# An antibody against a Bacteroidota nucleotidyltransferase domain

A surface that mixes charged side chains with aromatic and aliphatic ones poses an awkward chemical problem. A binder has to cover the greasy parts while finding partners for the polar groups it takes out of water. Here the surface belonged to a nucleotidyltransferase domain-containing protein from Bacteroidota, and the binder was an antibody Fv. All structures and outcomes were determined by computation and not by experiment.

Target sequence: MKETDLDAIAVVLKDETAVRQALIFGSRAKGNYRPGSDVDIVLKGENITSQITAHISFLLNDEGLLPYKFDVLNYYTIDNKDLIDHINRVGKIIYSV

Starting antibody: VH: EVQLQQSGAELVRAGSSVKMSCKASGYDFTLYNINWVKQRPGQGLEWIGYILPYNGDAKYNEKFKGKTTLTVDKSSSTAYMQLRSLTSEDSAVYFCARAGENTGMNAFQYWGQGTTLTVSS VL: DIQMTQTTSSLSASLGDRVTISCRASQDIEGYLNWYQQKPDGTVKLLIYYADDLASGVPSRFSGSGSGTDYSLTISNLEQEDIATYFCQQNGYSTLTFGGGTKLEIK

Folding the sequences together gives this model.
Amino acid sequence: MKETDLDAIAVVLKDETAVRQALIFGSRAKGNYRPGSDVDIVLKGENITSQITAHISFLLNDEGLLPYKFDVLNYYTIDNKDLIDHINRVGKIIYSV
Amino acid sequence: EVQLQQSGAELVRAGSSVKMSCKASGYDFTLYNINWVKQRPGQGLEWIGYILPYNGDAKYNEKFKGKTTLTVDKSSSTAYMQLRSLTSEDSAVYFCARAGENTGMNAFQYWGQGTTLTVSS
Amino acid sequence: DIQMTQTTSSLSASLGDRVTISCRASQDIEGYLNWYQQKPDGTVKLLIYYADDLASGVPSRFSGSGSGTDYSLTISNLEQEDIATYFCQQNGYSTLTFGGGTKLEIK
């Protein structure tokens, strides 16, 4: 993912002050994303609500500024322990306040 | 700047327990796991586990379950490790460690100075 | 658990040399391999993460390479401050594991 893509993501995340950190994970955490690729992003912070994740998802996916499809997750509501372990193992921090 | 300041050296008798600390500063304590690593003299490094300070959830290397309890105090930004039923095998330096901002969650950019534990018979 | 093997436990080299330290995983770890430096005073520093990414503040004479089960740390233009023990560590599986270490001395 290009540095300009990360800057654009950071601008979106700053709209939600509850979001203090965001990570990408999976096989795409190191590589360059291509247009149309899914991007798995997980949010950390304080009081991350479903309204917050929906708002960020809308801004990232529906504003057309970035050529990716974003899957936006709240870290603290993930029930799947294997997914949490995966995120903790391989997640790359792309935004931090 | 990010710092992890560990408690001082411990000399304890076999069969007892010890609790050591790792005080974090310079960042939001709730956002990063605190990992613990054991190093015996002449041995490699062993990962003990981590704790997520946000909710106190801990994950342990199976080898250290039953030996180790990880806890946090969010108000003081301090992580704790308790070792029970101490034997000479527990004599080691114990480190706390945290991921870097760009390294992924389990590559450790920041390390405490280590706490030396000596278990006497 | 994934066993990490550093077959060379001790290595001597001259200032200015190029040194390669090897690390082998018992299973494919998909590049989830990190390198640490531990100085004689016991302080630990991350050098390389995800096989070949240089950690912040680490001189460019350090580099990582490898894939699958076989990984290497290379130190070019060896300097006195590089006297240390070097550990690999995998983070491709739930239980994190370290290699046994390679102690580097300057002769």

Heavy-chain residues carry the prefix H:, light-chain residues L:, and target residues none. Numbering runs sequentially along each chain. Each variant was built on and compared with the incumbent, the best design up to that point.

Variant 1. L:D52N and L:S94F were made together. L:Asp52 in CDR-L2 had no lasting target contact, and L:Ser94 in CDR-L3 only grazed Asp85 and Arg89. Under these mutations, predicted binding was far worse, and no reliable binding arrangement emerged. A phenyl ring may have suited those charged neighbours poorly, but the lost aspartate could also have mattered.

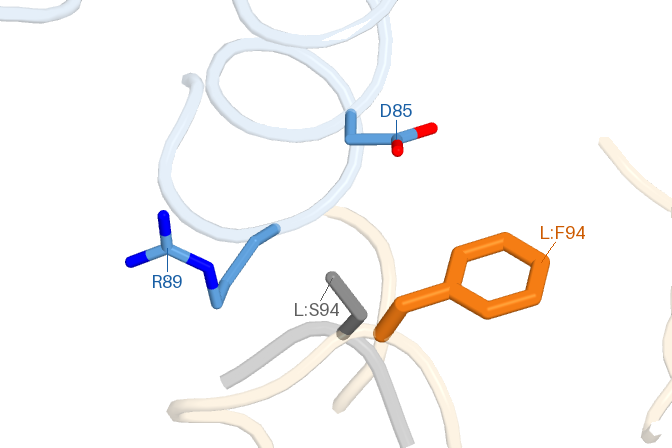
L:S94F beside Asp85 and Arg89, with the old side chain gray, the new one orange and target residues blue. The close-ups each come from a single predicted structure, whose polar contacts are dashed; a bond that most other predictions lack is treated as absent in the text.

Variant 2. H:L31Y replaced a CDR-H1 leucine that rested against Arg20, Gln21 and Lys44 and hydrogen-bonded to Lys44 through its backbone. The variant was predicted to bind far less strongly, and its position on the target was uncertain. Leucine's shape may have fitted among those long side chains in a way that a flat ring could not.

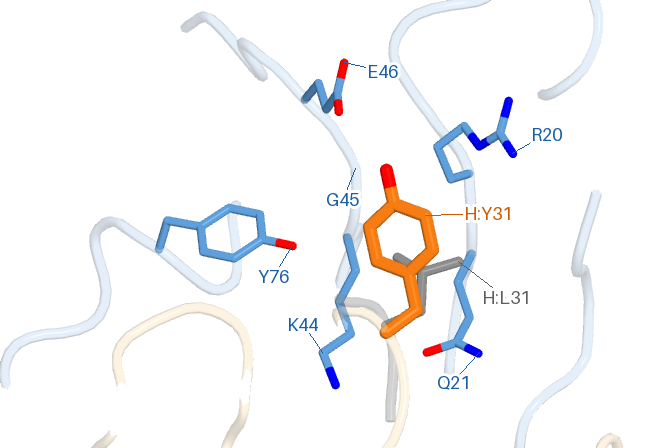
H:L31Y among Arg20, Gln21 and Lys44.

Variant 3. H:Y32P changed the next residue, which hydrogen-bonded to Gln21 and lay against Ile93. The modelled grip was much looser than before, with no dependable placement. Proline offers neither the hydroxyl nor the broad aromatic face, and it may also have bent the loop.

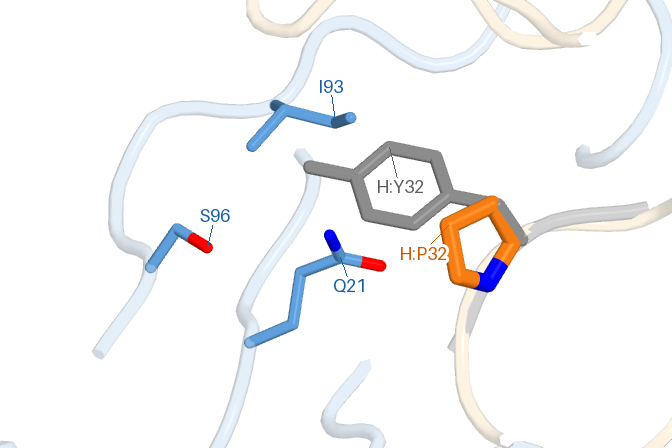
H:Y32P near Gln21 and Ile93.

Variant 4. H:L31E put an acid in place of the leucine beside Arg20, Gln21 and Lys44, while L:Y93W enlarged a ring that just brushed Arg89. Under this pair, computed binding was far worse and the complex poorly defined. Nearby positive charges evidently did not guarantee a gain from glutamate, though tryptophan may have shared the blame.

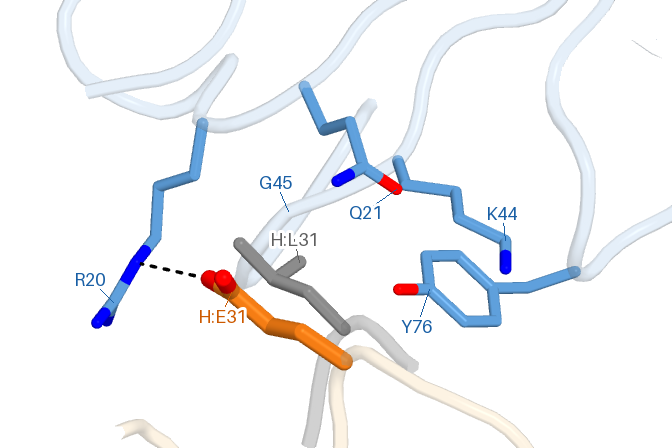
H:L31E with Arg20, Gln21 and Lys44.

Variant 5. H:D28E lengthened the CDR-H1 acid that formed a salt bridge with Arg20, and H:Y54F removed the hydroxyl from a CDR-H2 ring lying against Tyr76. The variant was predicted to bind less strongly. It could not be placed with confidence, so the contacts did not explain the cost of these conservative changes.

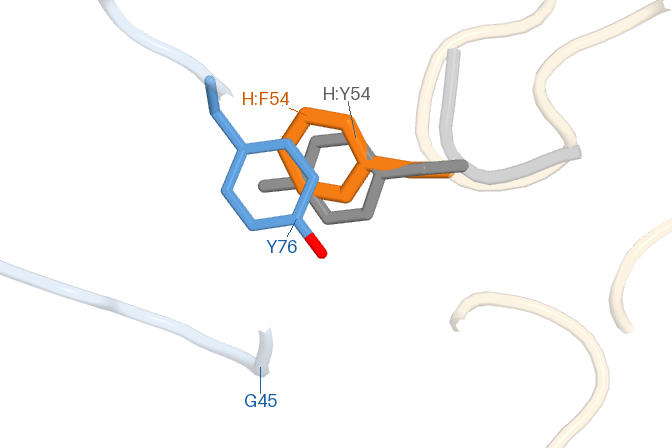
H:Y54F near Gly45 and Tyr76.

Variant 6. H:D28E, at the Arg20 salt bridge, was paired with H:M105Q in CDR-H3. The methionine had touched Leu23 and Asn88 and shared a backbone hydrogen bond with Gly91. The predicted grip was tighter than before, and this became the incumbent. H:Glu28 kept the salt bridge and also lay along Arg20, while H:Gln105 rested on Asn88 and bonded to it backbone to backbone. H:Leu52 gained contact with Tyr76 and L:Tyr32 with Arg89, although H:Asn106 and L:Gly92 lost hydrogen bonds. The acid's extra reach or the more polar residue beside Asn88 may have helped; neither was tested alone.

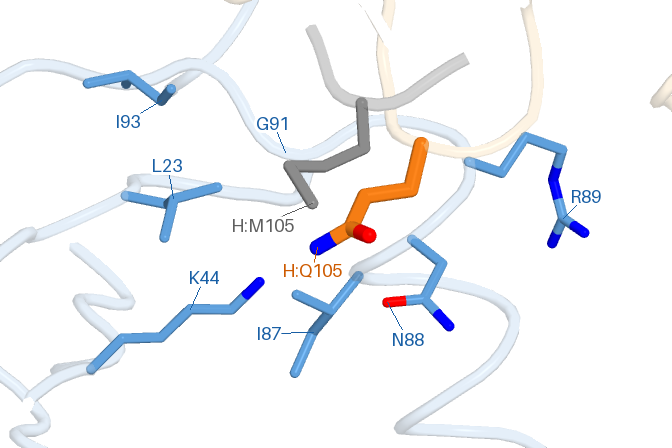
H:M105Q among Leu23, Asn88 and Gly91.

Variant 7. H:Q105N shortened the new glutamine, which sat against Asn88 and bonded to its backbone. Under this mutation, modelled binding was far worse, with no settled orientation. Methionine and glutamine had both been accommodated, so side-chain length likely mattered more than the amide itself.

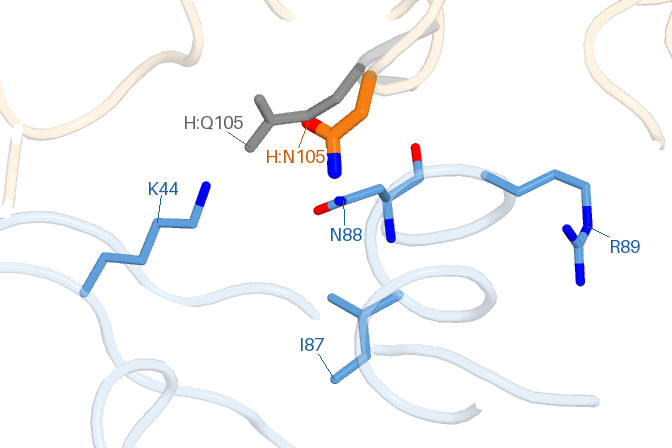
H:Q105N near Asn88 and Arg89, laid onto the earlier design's pose.

Variant 8. H:G104K added a side chain where CDR-H3 skimmed Asn88, Arg89 and Gly91, and L:Y50R replaced a CDR-L2 tyrosine hydrogen-bonded to Lys30. The variant was expected to bind far less strongly, and no trustworthy complex resulted. Both mutations put positive charge near basic target residues, making repulsion a plausible cause.

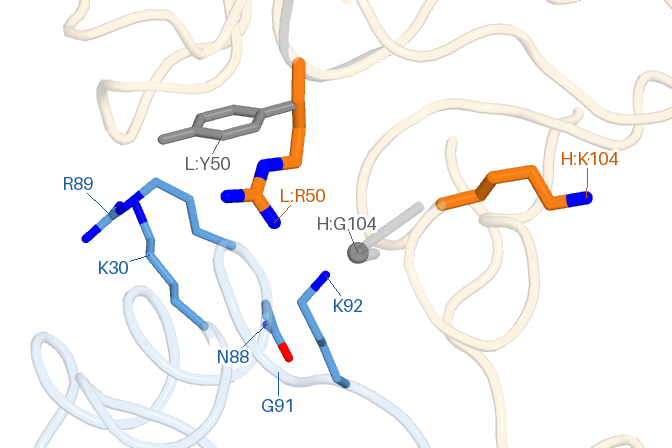
H:G104K and L:Y50R near Lys30, Asn88, Arg89 and Gly91, laid onto the earlier design's pose.

Variant 9. H:L31P altered the leucine that met Arg20 and Gln21 and made the backbone bond to Lys44. The computed grip was much looser than before, and the docking was unresolved. Like tyrosine, proline presumably failed to reproduce leucine's fit, and it restricts the backbone as well.

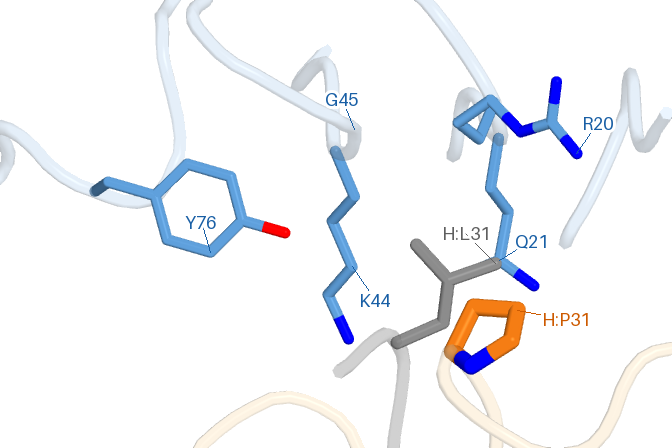
H:L31P beside Arg20, Gln21 and Lys44.

Variant 10. H:N33E charged a residue in faint contact with Asn88, and H:Y54V shrank the ring that now touched both Glu46 and Tyr76. Under these mutations, predicted binding was far worse, without a credible arrangement. Losing aromatic surface or burying an unpaired acid could each have been responsible.

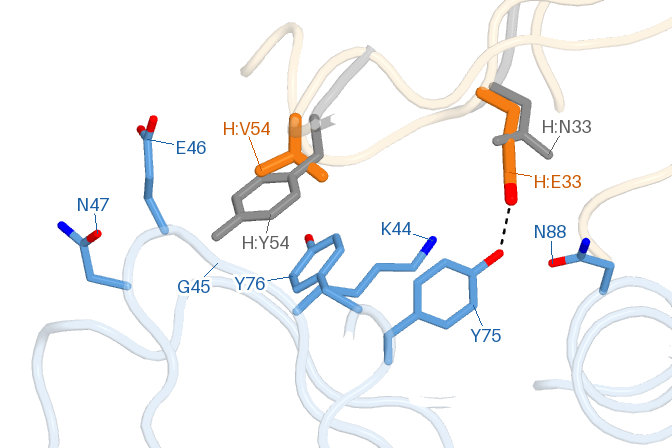
H:Y54V and H:N33E with Glu46, Tyr76 and Asn88.

Variant 11. H:L31I moved the branch point of the side chain nestled against Arg20, Gln21 and Lys44. L:Y32N removed a CDR-L1 ring that covered Arg89 and Val90. The variant was predicted to bind far less strongly, and its placement was unreliable. Asparagine would cover less surface and isoleucine might fit differently, but their effects could not be separated.

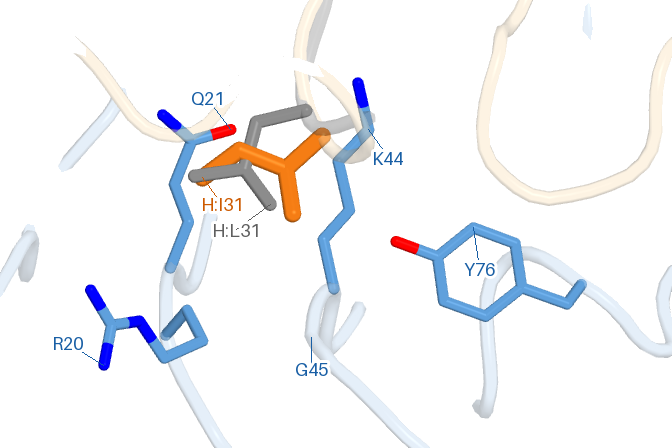
H:L31I against Arg20, Gln21 and Lys44.

Variant 12. H:L52I swapped isomers at the CDR-H2 position touching Tyr75 and Tyr76. The modelled grip was tighter than before, making this the incumbent. Isoleucine kept both aromatic partners, and nearby H:Tyr54 gained a hydrogen bond to the Asn47 backbone. Branching closer to the main chain may have steadied the loop while preserving a greasy face for the rings.

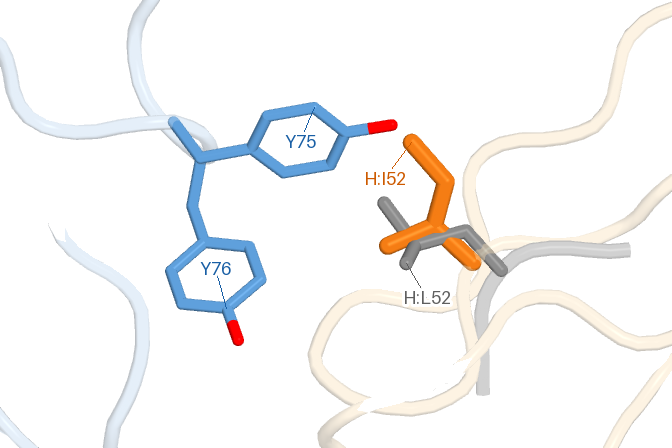
H:L52I against Tyr75 and Tyr76.

Variant 13. L:Y93F took the hydroxyl off the CDR-L3 tyrosine at the fringe of Arg89. Under this mutation, predicted binding was essentially unaffected, and the incumbent stayed. Phenylalanine made no persistent target contact, suggesting that the hydroxyl had contributed little.

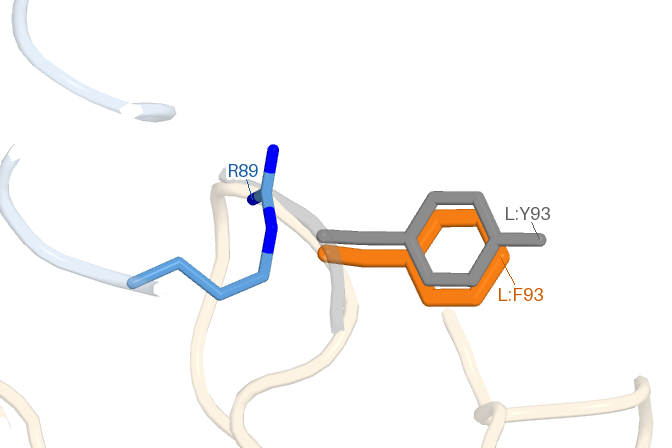
L:Y93F near Arg89.

Variant 14. H:Y32F changed a tyrosine by now only lightly touching Gln21 and Ile93, and H:I52L restored leucine beside Tyr75 and Tyr76. The variant was expected to bind far less strongly. H:Phe32 lay against Ile93, but H:Leu52 reached only Tyr75. H:Glu28 lost its close packing with Arg20, and H:Tyr54 its bond to Asn47. The drop exceeded the earlier gain from isoleucine, hinting that the missing hydroxyl also mattered.

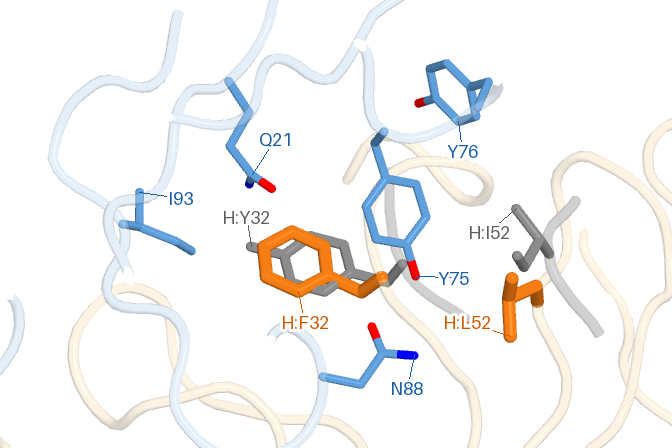
H:I52L and H:Y32F with Gln21, Tyr75, Tyr76 and Ile93.

Variant 15. H:L31F put a ring at the leucine site beside Arg20, Gln21 and Lys44. H:Y54H replaced the tyrosine that touched Glu46 and Tyr76 and bonded to the Asn47 backbone. The computed grip was much looser than before, with no clear binding mode. Phenylalanine may have fitted as poorly as tyrosine had, and histidine may have been too short to keep the contacts at position 54.

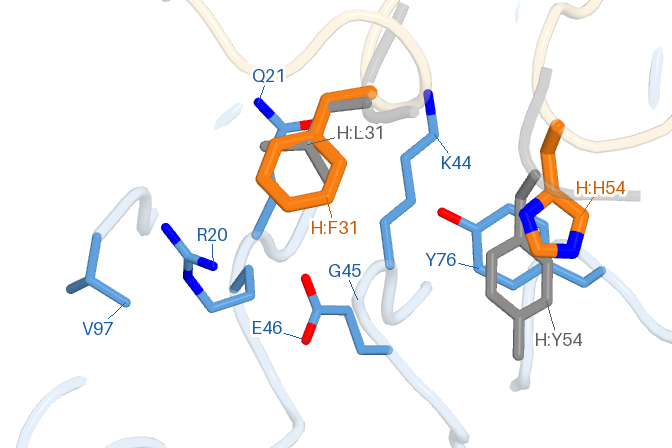
H:L31F and H:Y54H among Arg20, Gln21, Lys44, Glu46 and Tyr76.

Variant 16. H:I52G deleted the side chain resting on Tyr75 and Tyr76. Under this mutation, modelled binding was worse. Glycine held no lasting contact, although H:Lys59 and L:Ser94 made new contacts with Asp85, and H:Gln105 with Leu23. Those gains apparently could not replace the nonpolar cover on the tyrosines.

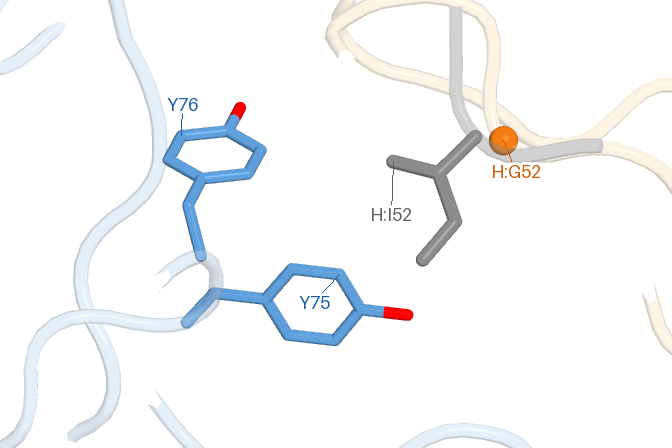
H:I52G beside Tyr75 and Tyr76.

Variant 17. H:N106G removed a CDR-H3 side chain that only grazed Asn88 and Arg89, and L:G92A added a methyl where CDR-L3 brushed Arg89. The variant was predicted to bind far more strongly and became the incumbent. Both new residues hydrogen-bonded to Arg89 through their backbones. H:Asn33 gained a bond to Asn88, while H:Tyr50 bonded to Asp85 and settled against Asn88. Meanwhile H:Ile52 let go of Tyr76, and H:Tyr54 of Glu46 and Asn47. Glycine may have allowed a closer approach and alanine may have steadied its loop, but neither could be credited alone.

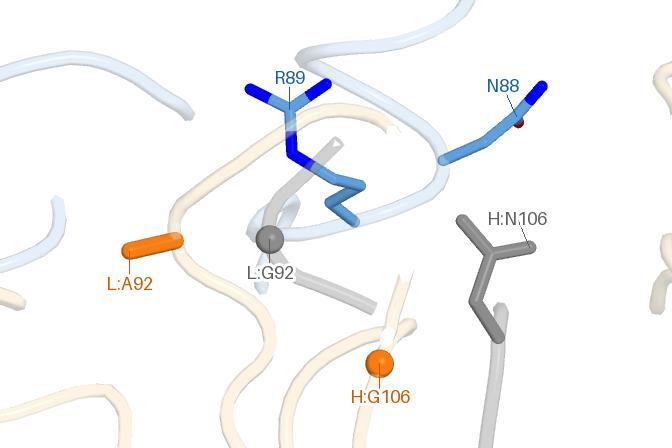
H:N106G and L:G92A at Asn88 and Arg89.

Variant 17 was the best design overall, carrying H:D28E, H:L52I, H:M105Q, H:N106G and L:G92A. Its interface was modelled with confidence, and its predicted binding was far better than the starting antibody's.

Final antibody: VH: EVQLQQSGAELVRAGSSVKMSCKASGYEFTLYNINWVKQRPGQGLEWIGYIIPYNGDAKYNEKFKGKTTLTVDKSSSTAYMQLRSLTSEDSAVYFCARAGENTGQGAFQYWGQGTTLTVSS VL: DIQMTQTTSSLSASLGDRVTISCRASQDIEGYLNWYQQKPDGTVKLLIYYADDLASGVPSRFSGSGSGTDYSLTISNLEQEDIATYFCQQNAYSTLTFGGGTKLEIK

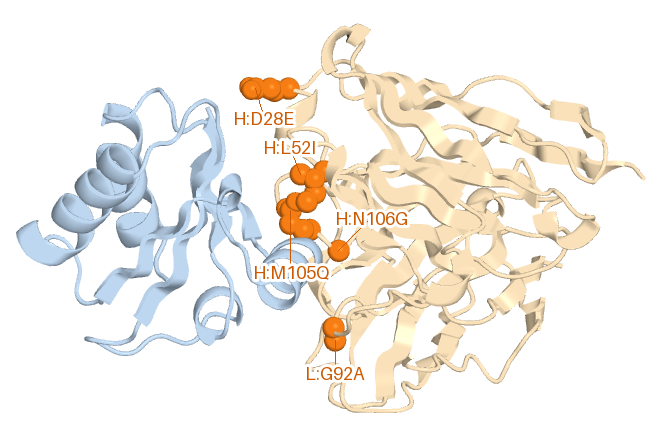
The final complex, with the target pale blue, the binder pale orange and side chains that differ from the start as orange spheres.

So what did this target want? Along the stretch from Asp85 to Gly91, the predictions favored a close fit rich in hydrogen bonds. That meant a long, uncharged side chain at H:105, and the small pair H:Gly106 and L:Ala92 offering their backbones to Arg89, helped by L:Asn91 and L:Leu96. H:Asn33 and H:Tyr50 supplied polar partners for Asn88, and L:Tyr32 covered Val90 and Lys30.

Around Arg20, Gln21 and Lys44, the predictions favored an acid at H:28, leucine at H:31 and tyrosine at H:32. Tyr75 and Tyr76 were best served by isoleucine at H:52 and tyrosine at H:54, although H:54 was only ever changed alongside another position.

The computed results argued against replacing H:Leu31, putting proline at H:31 or H:32, shortening H:105 or stripping H:52 of its side chain. More tentatively, they discouraged adding positive charge near Lys30 and Arg89 or extra bulk in CDR-L3 beside Arg89.